Designing a minibinder against a Ruminococcus DUF4314 protein

The binder covered a patch of short strands and loops on the target, a DUF4314 domain-containing protein from Ruminococcus. This surface mixed acidic side chains with hydrophobic ones and included a lysine and two histidines. All structures and outcomes described here were computed, and none was checked by experiment.

Target sequence: MSGTAAKKYPVGTKLQLISMRNEKYPVLPGTVGEVTHIDDAGSIHMRWENGSSLALIPEIDSFQIVSEAKK

Starting binder, 91 residues: MSERERLERILGPYRGEYERMVERQRRRARREGIDFAINMPKADMEELAELVARVVRETGVSVNDVVDVLEFYGPKFHRMIAYLAMRLLAQ

Predicted starting complex, target first:
């Protein structure tokens, strides 16, 4: 289960945030970012267009794909 | 003094333990050629989460406040560490 996030969200995928839970200073809903890495715990690391580097947690955050990766 | 400064005093005794744990993990990562910012092992995050959960139990400070005060060392990782700590406390 945890390994499938890398297949669904490869490096370069653009994601749009819907909601970010359990975060004091969240990224604003609607913000777009690009997947930079998926770590061993399943966090999706992001380069958000607002400059944030907050990671996504698939188990508690909501987001959607807005463009697929392929460099 | 601000509420942040009060929290830093309460949590200060744990900062050394946190820093030693992270430094040990980073030294191992450097020896093994692991880039900690990209490939931090799940087990290392779990160790940190166990520390956070213990601090919450011992001090009554919330998970988010503990992680926020300790976040100086890794804003990329604090969300997963907090999530794992919340899961430990819910058990």
């Amino acid at each position: 289960m945890s390994g499938t996030a890398a297949k669904k969200y490869p490096v370069g995928t653009k994601l749009q945030l819907i909601s970010m839970r359990n975060e004091k200073y969240p990224v604003l809903p609607g913000t777009v970012g690009e997947v930079t890495h998926i770590d061993d715990a399943g966090s999706i690391h992001m380069r958000w267009e607002n400059g944030s580097s907050l990671a996504l947690i698939p188990e508690i955050d909501s987001f959607q794909i807005v463009s697929e990766a392929k460099k | 003094m601000s509420e942040r400064e009060r929290l830093e005093r309460i949590l200060g005794p744990y900062r050394g333990e946190y820093e030693r744990m992270v430094e040990r993990q980073r030294r191992r990562a450097r020896r093994e050629g692991i880039d900690f910012a990209i490939n931090m092992p799940k087990a290392d995050m779990e160790e940190l989460a166990e520390l956070v959960a213990r601090v919450v139990r011992e001090t009554g400070v919330s998970v988010n406040d503990v992680v926020d005060v300790l976040e100086f060392y890794g804003p990329k990782f604090h969300r997963m560490i907090a999530y794992l700590a919340m899961r430990l406390l819910a058990q």

At the start, the binder's helix 4 lay against target residues including M20, E23, L54, I57 and D61. Helix 2 and the preceding loop met target H37, D40 and A41, while helix 3 faced target K24. Each trial mutated the working design, meaning the best one so far, and was compared with it. Below, residues belong to the binder unless marked as the target's.

Trial 1. K76→L and F77→N gave higher predicted affinity. On helix 4, F77 had packed against target H45. N77 kept that contact and added hydrogen bonds to target D39 and S43, so a small amide seemed to suit this polar spot. In the adjacent loop, K76 had only grazed target H45, S53 and A55, and L76 made no lasting contact. The new bonds were a plausible source of the gain, though the mutations were not separated. Both entered the working design.

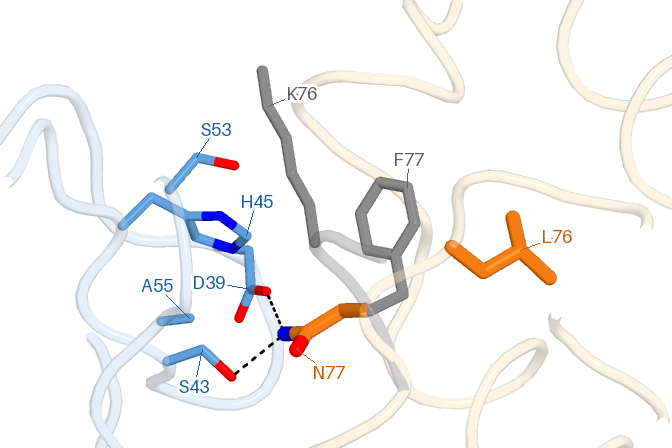
F77→N and K76→L, with old side chains in gray, new ones in orange, and target D39, S43, H45, S53 and A55 in blue. Throughout, dashed lines are the polar contacts of just the one model drawn; the text counts only contacts that most of the models share.

Trial 2. With N77→H and H78→F, predicted affinity was lower. H77 only brushed target D39 and H45, without the asparagine's hydrogen bonds. Its helix 4 neighbor H78 had hydrogen-bonded to target E23, which phenylalanine cannot do, and F78 found no stable partner. New packing between N39 and target D39 apparently did not make up for these polar losses. The pair was discarded.

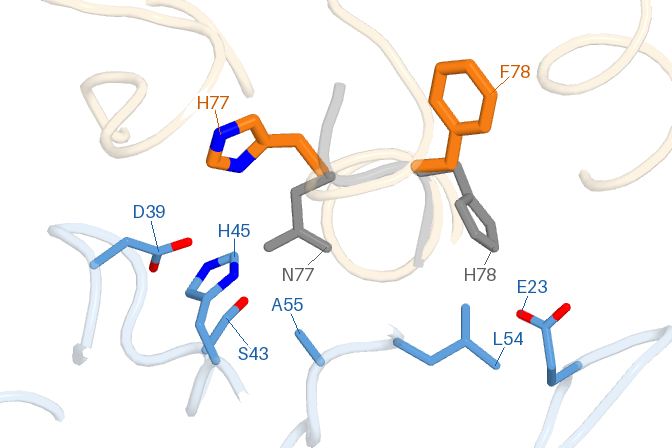
N77→H and H78→F beside target E23, D39, S43 and H45.

Trial 3. M45→L, D65→N and D68→Q lowered predicted affinity. Both helix 3 aspartates had formed salt bridges with target K24. Their neutral replacements could not: N65 lost contact, and Q68 just skimmed target K24 and Y25. On helix 2, M45 had packed against target D39 and A41, which the shorter, branched leucine hardly reached. Either the lost charges or the looser packing could have been responsible, and the working design was unchanged.

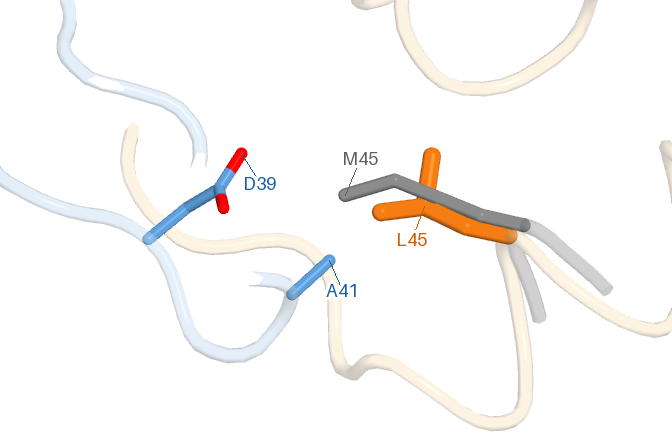
M45→L next to target D39 and A41.

Trial 4. Predicted affinity came out lower for N64→H and M80→Y. On helix 3, H64 packed against target N22, which the asparagine had only grazed. On helix 4, M80 had nestled against target A41, S43 and I57, and Y80 kept only two of these, losing S43. The salt bridge from D68 to target K24 also disappeared. A rigid ring may have fitted less well than flexible methionine. Neither mutation was kept.

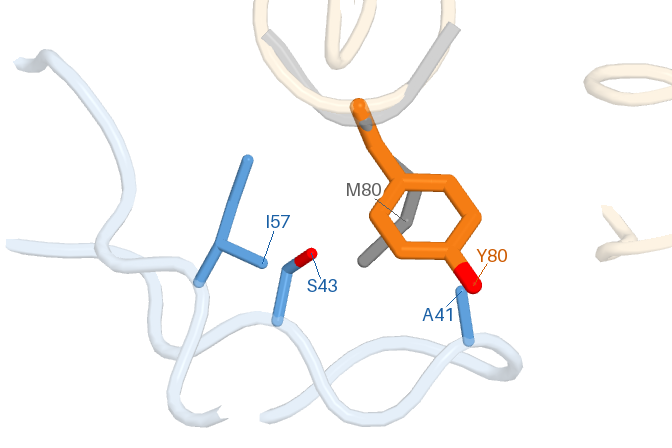
M80→Y with target A41, S43 and I57.

Trial 5. M45→L, D65→Y and D68→S made predicted affinity much lower. L45 again scarcely reached target D39 and A41. Both salt bridges to target K24 were lost, with Y65 merely brushing the lysine and S68 making no steady contact. Because trial 3 shared the leucine, the steeper fall pointed to helix 3, where tyrosine and serine seemed poorer substitutes for the aspartates than amides. The set was dropped.

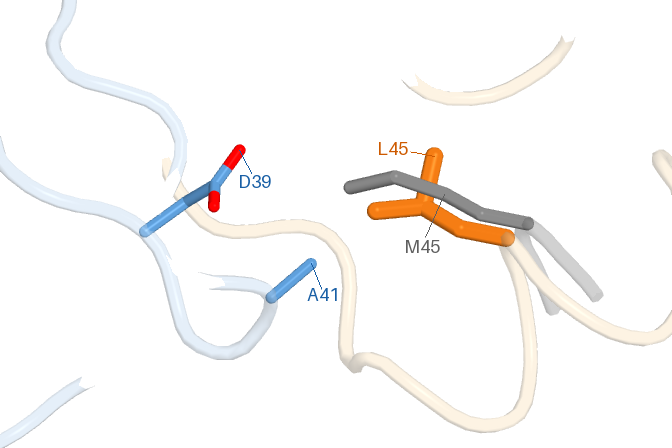
M45→L shown against target D39 and A41.

Trial 6. Much lower predicted affinity followed M40→N and P41→L. Both original residues, in the loop before helix 2, had lightly touched target D40. N40 did the same, while L41 gained a backbone hydrogen bond to it. However, I38 lost its backbone hydrogen bond and packing with target H37, and M45 lost its packing on target A41. Proline restricts the backbone, so its removal may have reshaped the loop and displaced these neighbors. The original loop stayed.

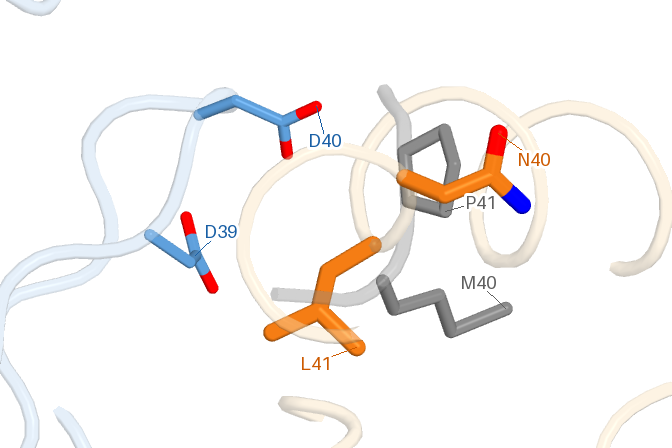
P41→L and M40→N near target D39 and D40.

Trial 7. For N64→Y, R79→K and M80→H, predicted affinity was much lower. From helix 4, R79 had packed against target M20, E23, L54 and I57, hydrogen-bonded to the backbone of target R21 and A55, and formed salt bridges with target E23 and D61. K79 added packing on target Y25 but lost the links to target M20, R21 and E23, probably because lysine's amine cannot span as many partners as arginine's broad guanidinium group. Y64 packed on target N22, and H80 traded packing on target S43 for a hydrogen bond. D68, H78 and M86 also lost contacts, so the damage was widespread. All three mutations were rejected.

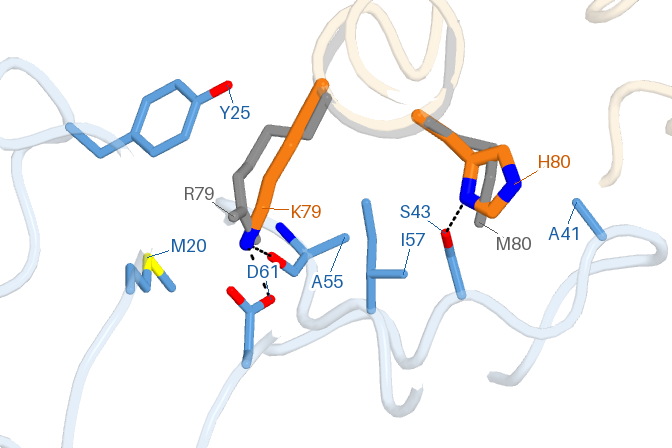
R79→K and M80→H among target M20, Y25, A41, S43, A55, I57 and D61.

Trial 8. N77→Y and R79→Y resulted in much lower predicted affinity. The variant could not be placed reliably on the target, leaving its contacts unknown. Two bulky rings had replaced the amide that bonded to target D39 and S43 and the positive charge that paired with target E23 and D61. Crowding and lost charge were both possible causes. The working design stood.

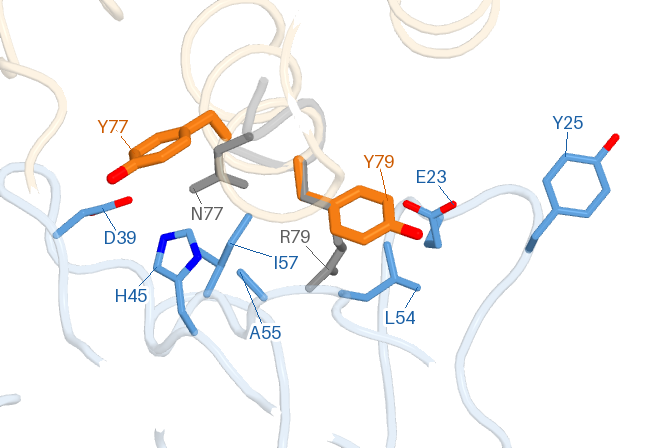
R79→Y and N77→Y laid onto the earlier design's pose, with target E23, D39, H45, L54, A55 and I57.

Trial 9. When K42→E was combined with N64→L, predicted affinity was much lower. Here too, no trustworthy binding arrangement emerged. K42, on helix 2, had packed against target D40 and A41 and made a backbone hydrogen bond to the aspartate, whereas N64 had only grazed target N22 and E23. A glutamate beside target D40 might have been repelled, although the leucine's share was unknown. Neither went forward.

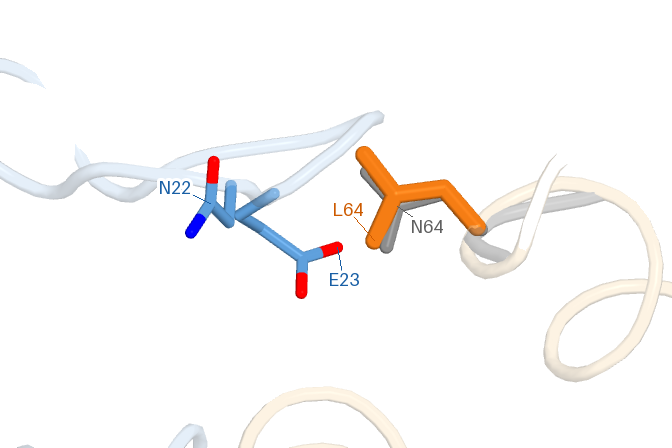
N64→L laid onto the earlier design's pose, near target N22 and E23.

Trial 10. I38→K and N77→L left predicted affinity much lower. In the loop, K38 preserved the isoleucine's packing and backbone hydrogen bond with target H37. The visible losses were on helix 4: L77 had no polar group for target D39 and S43 and lost its packing on target H45, while H78 no longer bonded to target E23. This suggested that leucine was a poor match there, without clearing the lysine. Both were set aside.

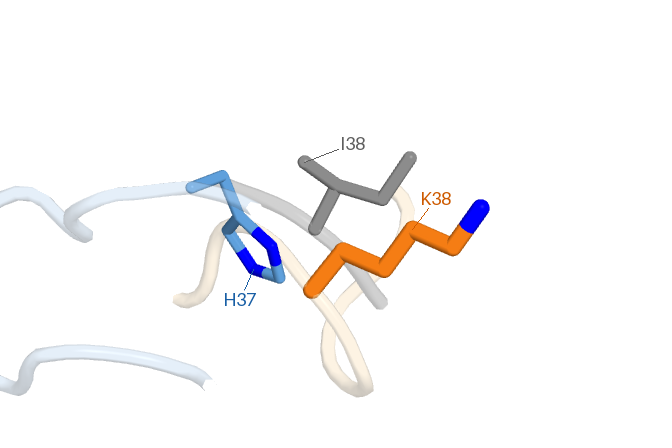
I38→K beside target H37.

Trial 11. Predicted affinity was higher with I34→R, N39→E and A82→K. The two loop positions made no steady target contact before or after. On helix 4, A82 had made none either, but the longer K82 formed a salt bridge with target E23 and a hydrogen bond to the backbone of target N22. R79 stopped packing on target E23 while keeping its salt bridge. Another positive charge at this acidic site was the likeliest explanation, though it was not tested alone. All three mutations joined the working design.

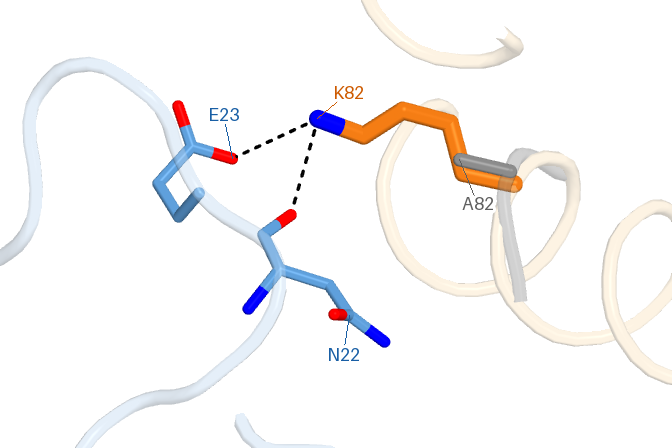
A82→K with target N22 and E23.

Trial 12. I38→P with Y83→F produced lower predicted affinity. P38 still packed on target H37 and made a backbone hydrogen bond to it. On helix 4, F83 kept the tyrosine's packing against target I57, E59 and I60 despite lacking its hydroxyl. The hydrogen bonds from N77 to target D39 and S43, no longer evident in the working design, returned, but K82 lost its salt bridge to target E23. That loss may have contributed, since the mutated sites themselves explained little. The pair was not retained.

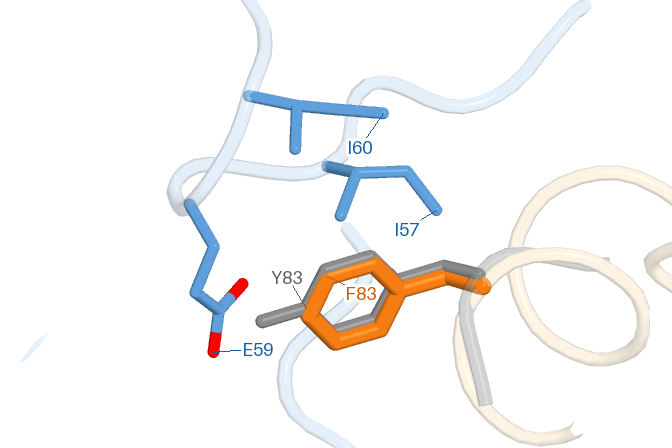
Y83→F against target I57, E59 and I60.

Trial 13. Pairing I38→P with K42→Q made predicted affinity much lower. P38 again packed and hydrogen-bonded with target H37, and Q42 reproduced the lysine's packing on target D40 and A41 and its backbone hydrogen bond. The contacts did not explain the drop. Removing a positive charge near target D40, or stiffening the loop, could have mattered. The working design remained as it was.

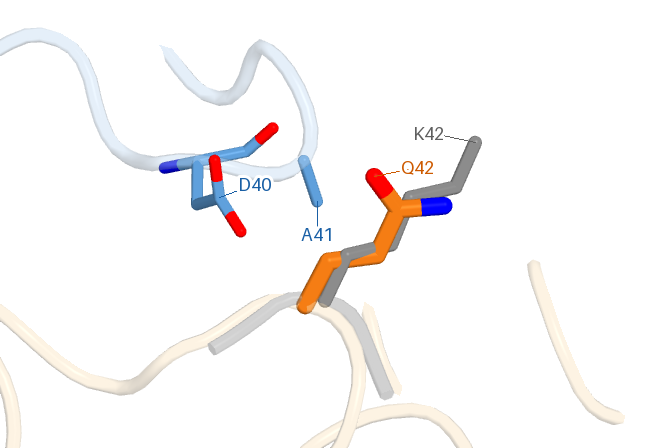
K42→Q next to target D40 and A41.

Trial 14. K42→Q and L84→F yielded lower predicted affinity. Q42 again kept the lysine's contacts. On helix 4, F84 packed against target A41, where leucine had made no steady contact, and N77 regained its hydrogen bonds to target D39 and S43. Added contacts thus did not guarantee a better prediction. The missing charge at position 42 was again a possible cause, and both mutations were discarded.

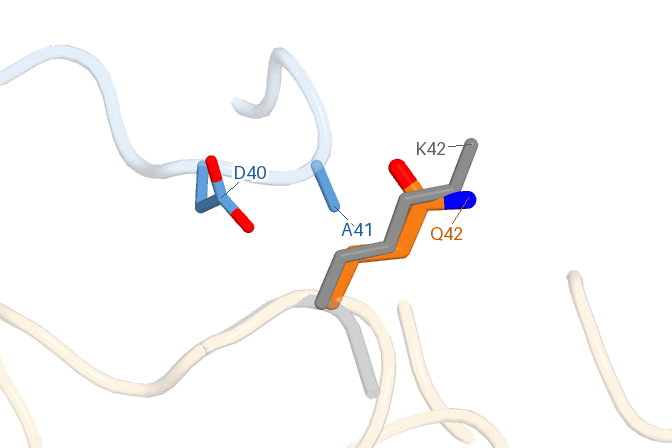
K42→Q alongside target D40 and A41.

Trial 15. Predicted affinity was lower after K42→Q and L51→F. Position 51, on helix 2, had no steady target contact with either side chain. Q42 kept its packing but lost the backbone hydrogen bond to target D40. Elsewhere, N64 gained a hydrogen bond to target N22 and N77 regained its bonds, while R79 lost packing on target L54 and K82 lost its salt bridge. The recurring decline with glutamine suggested a preference for lysine at position 42, although it was never changed alone. Neither mutation was adopted.

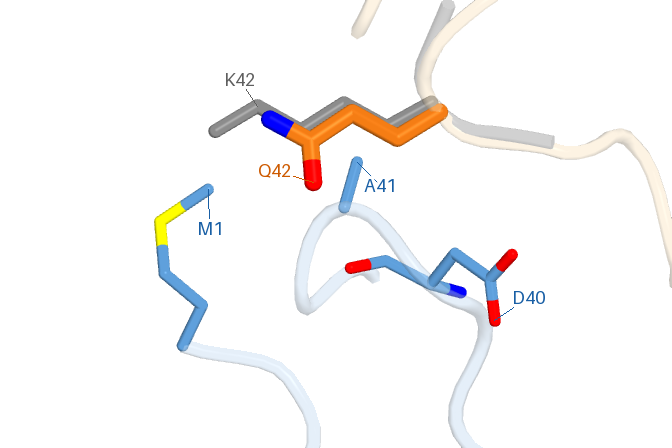
K42→Q with target M1, D40 and A41.

Trial 16. L76→V, R79→V and K82→D gave much lower predicted affinity. The binder sat differently on the target, and none of the new residues made steady contact. L76 had only skimmed target H45 and A55, but R79 and K82 had supplied the salt bridges to the site around target E23 and D61. A short hydrophobic residue and an acid probably removed that attraction and introduced repulsion. These mutations were rejected.

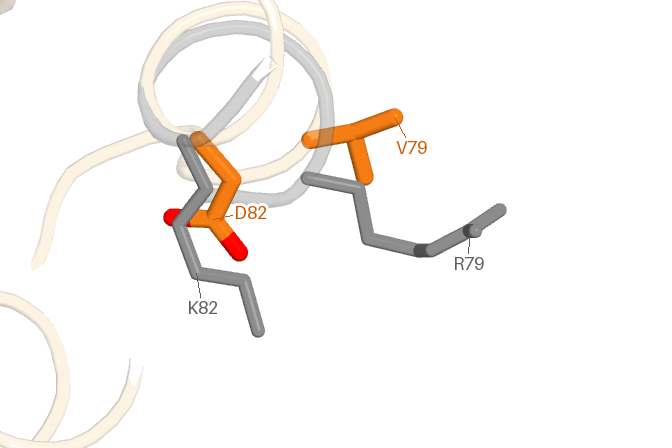
R79→V and K82→D, with the old binder laid onto the new pose and no target residue close enough to be drawn.

The best design overall came from trial 11 and carried I34→R, N39→E, K76→L, F77→N and A82→K. Its predicted affinity was much higher than that of the starting binder, and its interface was modelled with confidence.

Final binder: MSERERLERILGPYRGEYERMVERQRRRARREGRDFAIEMPKADMEELAELVARVVRETGVSVNDVVDVLEFYGPLNHRMIKYLAMRLLAQ

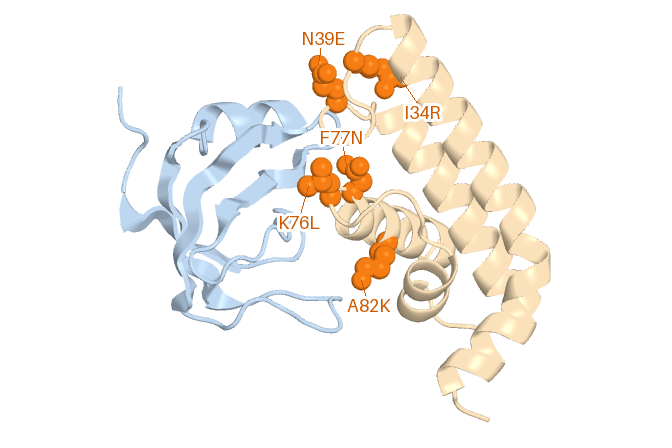
The final complex, with the target in pale blue, the binder in pale orange and side chains that differ from the start as orange spheres.

Because every trial combined mutations, the preferences at single positions remained inferences. The predictions favored a helix 4 that offered positive charges and hydrogen-bond donors to the target's acidic site: arginine at 79 for target E23, D61 and the nearby backbone, lysine at 82 for target E23 and N22, and histidine at 78 for target E23. Around these, flexible M80 packed on target A41, S43 and I57, aromatic Y83 on target I57, E59 and I60, and M86 on target N22. Asparagine was the favored residue at 77, although its hydrogen bonds came and went.

Beyond helix 4, the predictions favored I38 against target H37, the original M40 and P41 loop, and K42 and M45 beside target D39 to A41. They also favored acids facing target K24, with D68 holding the salt bridge in the final design. Their warnings were against replacing R79, neutralizing the helix 3 aspartates, removing or reversing the positive charges at 42 and 82, and putting rings at 77 or 80, even when a mutation appeared to add a contact.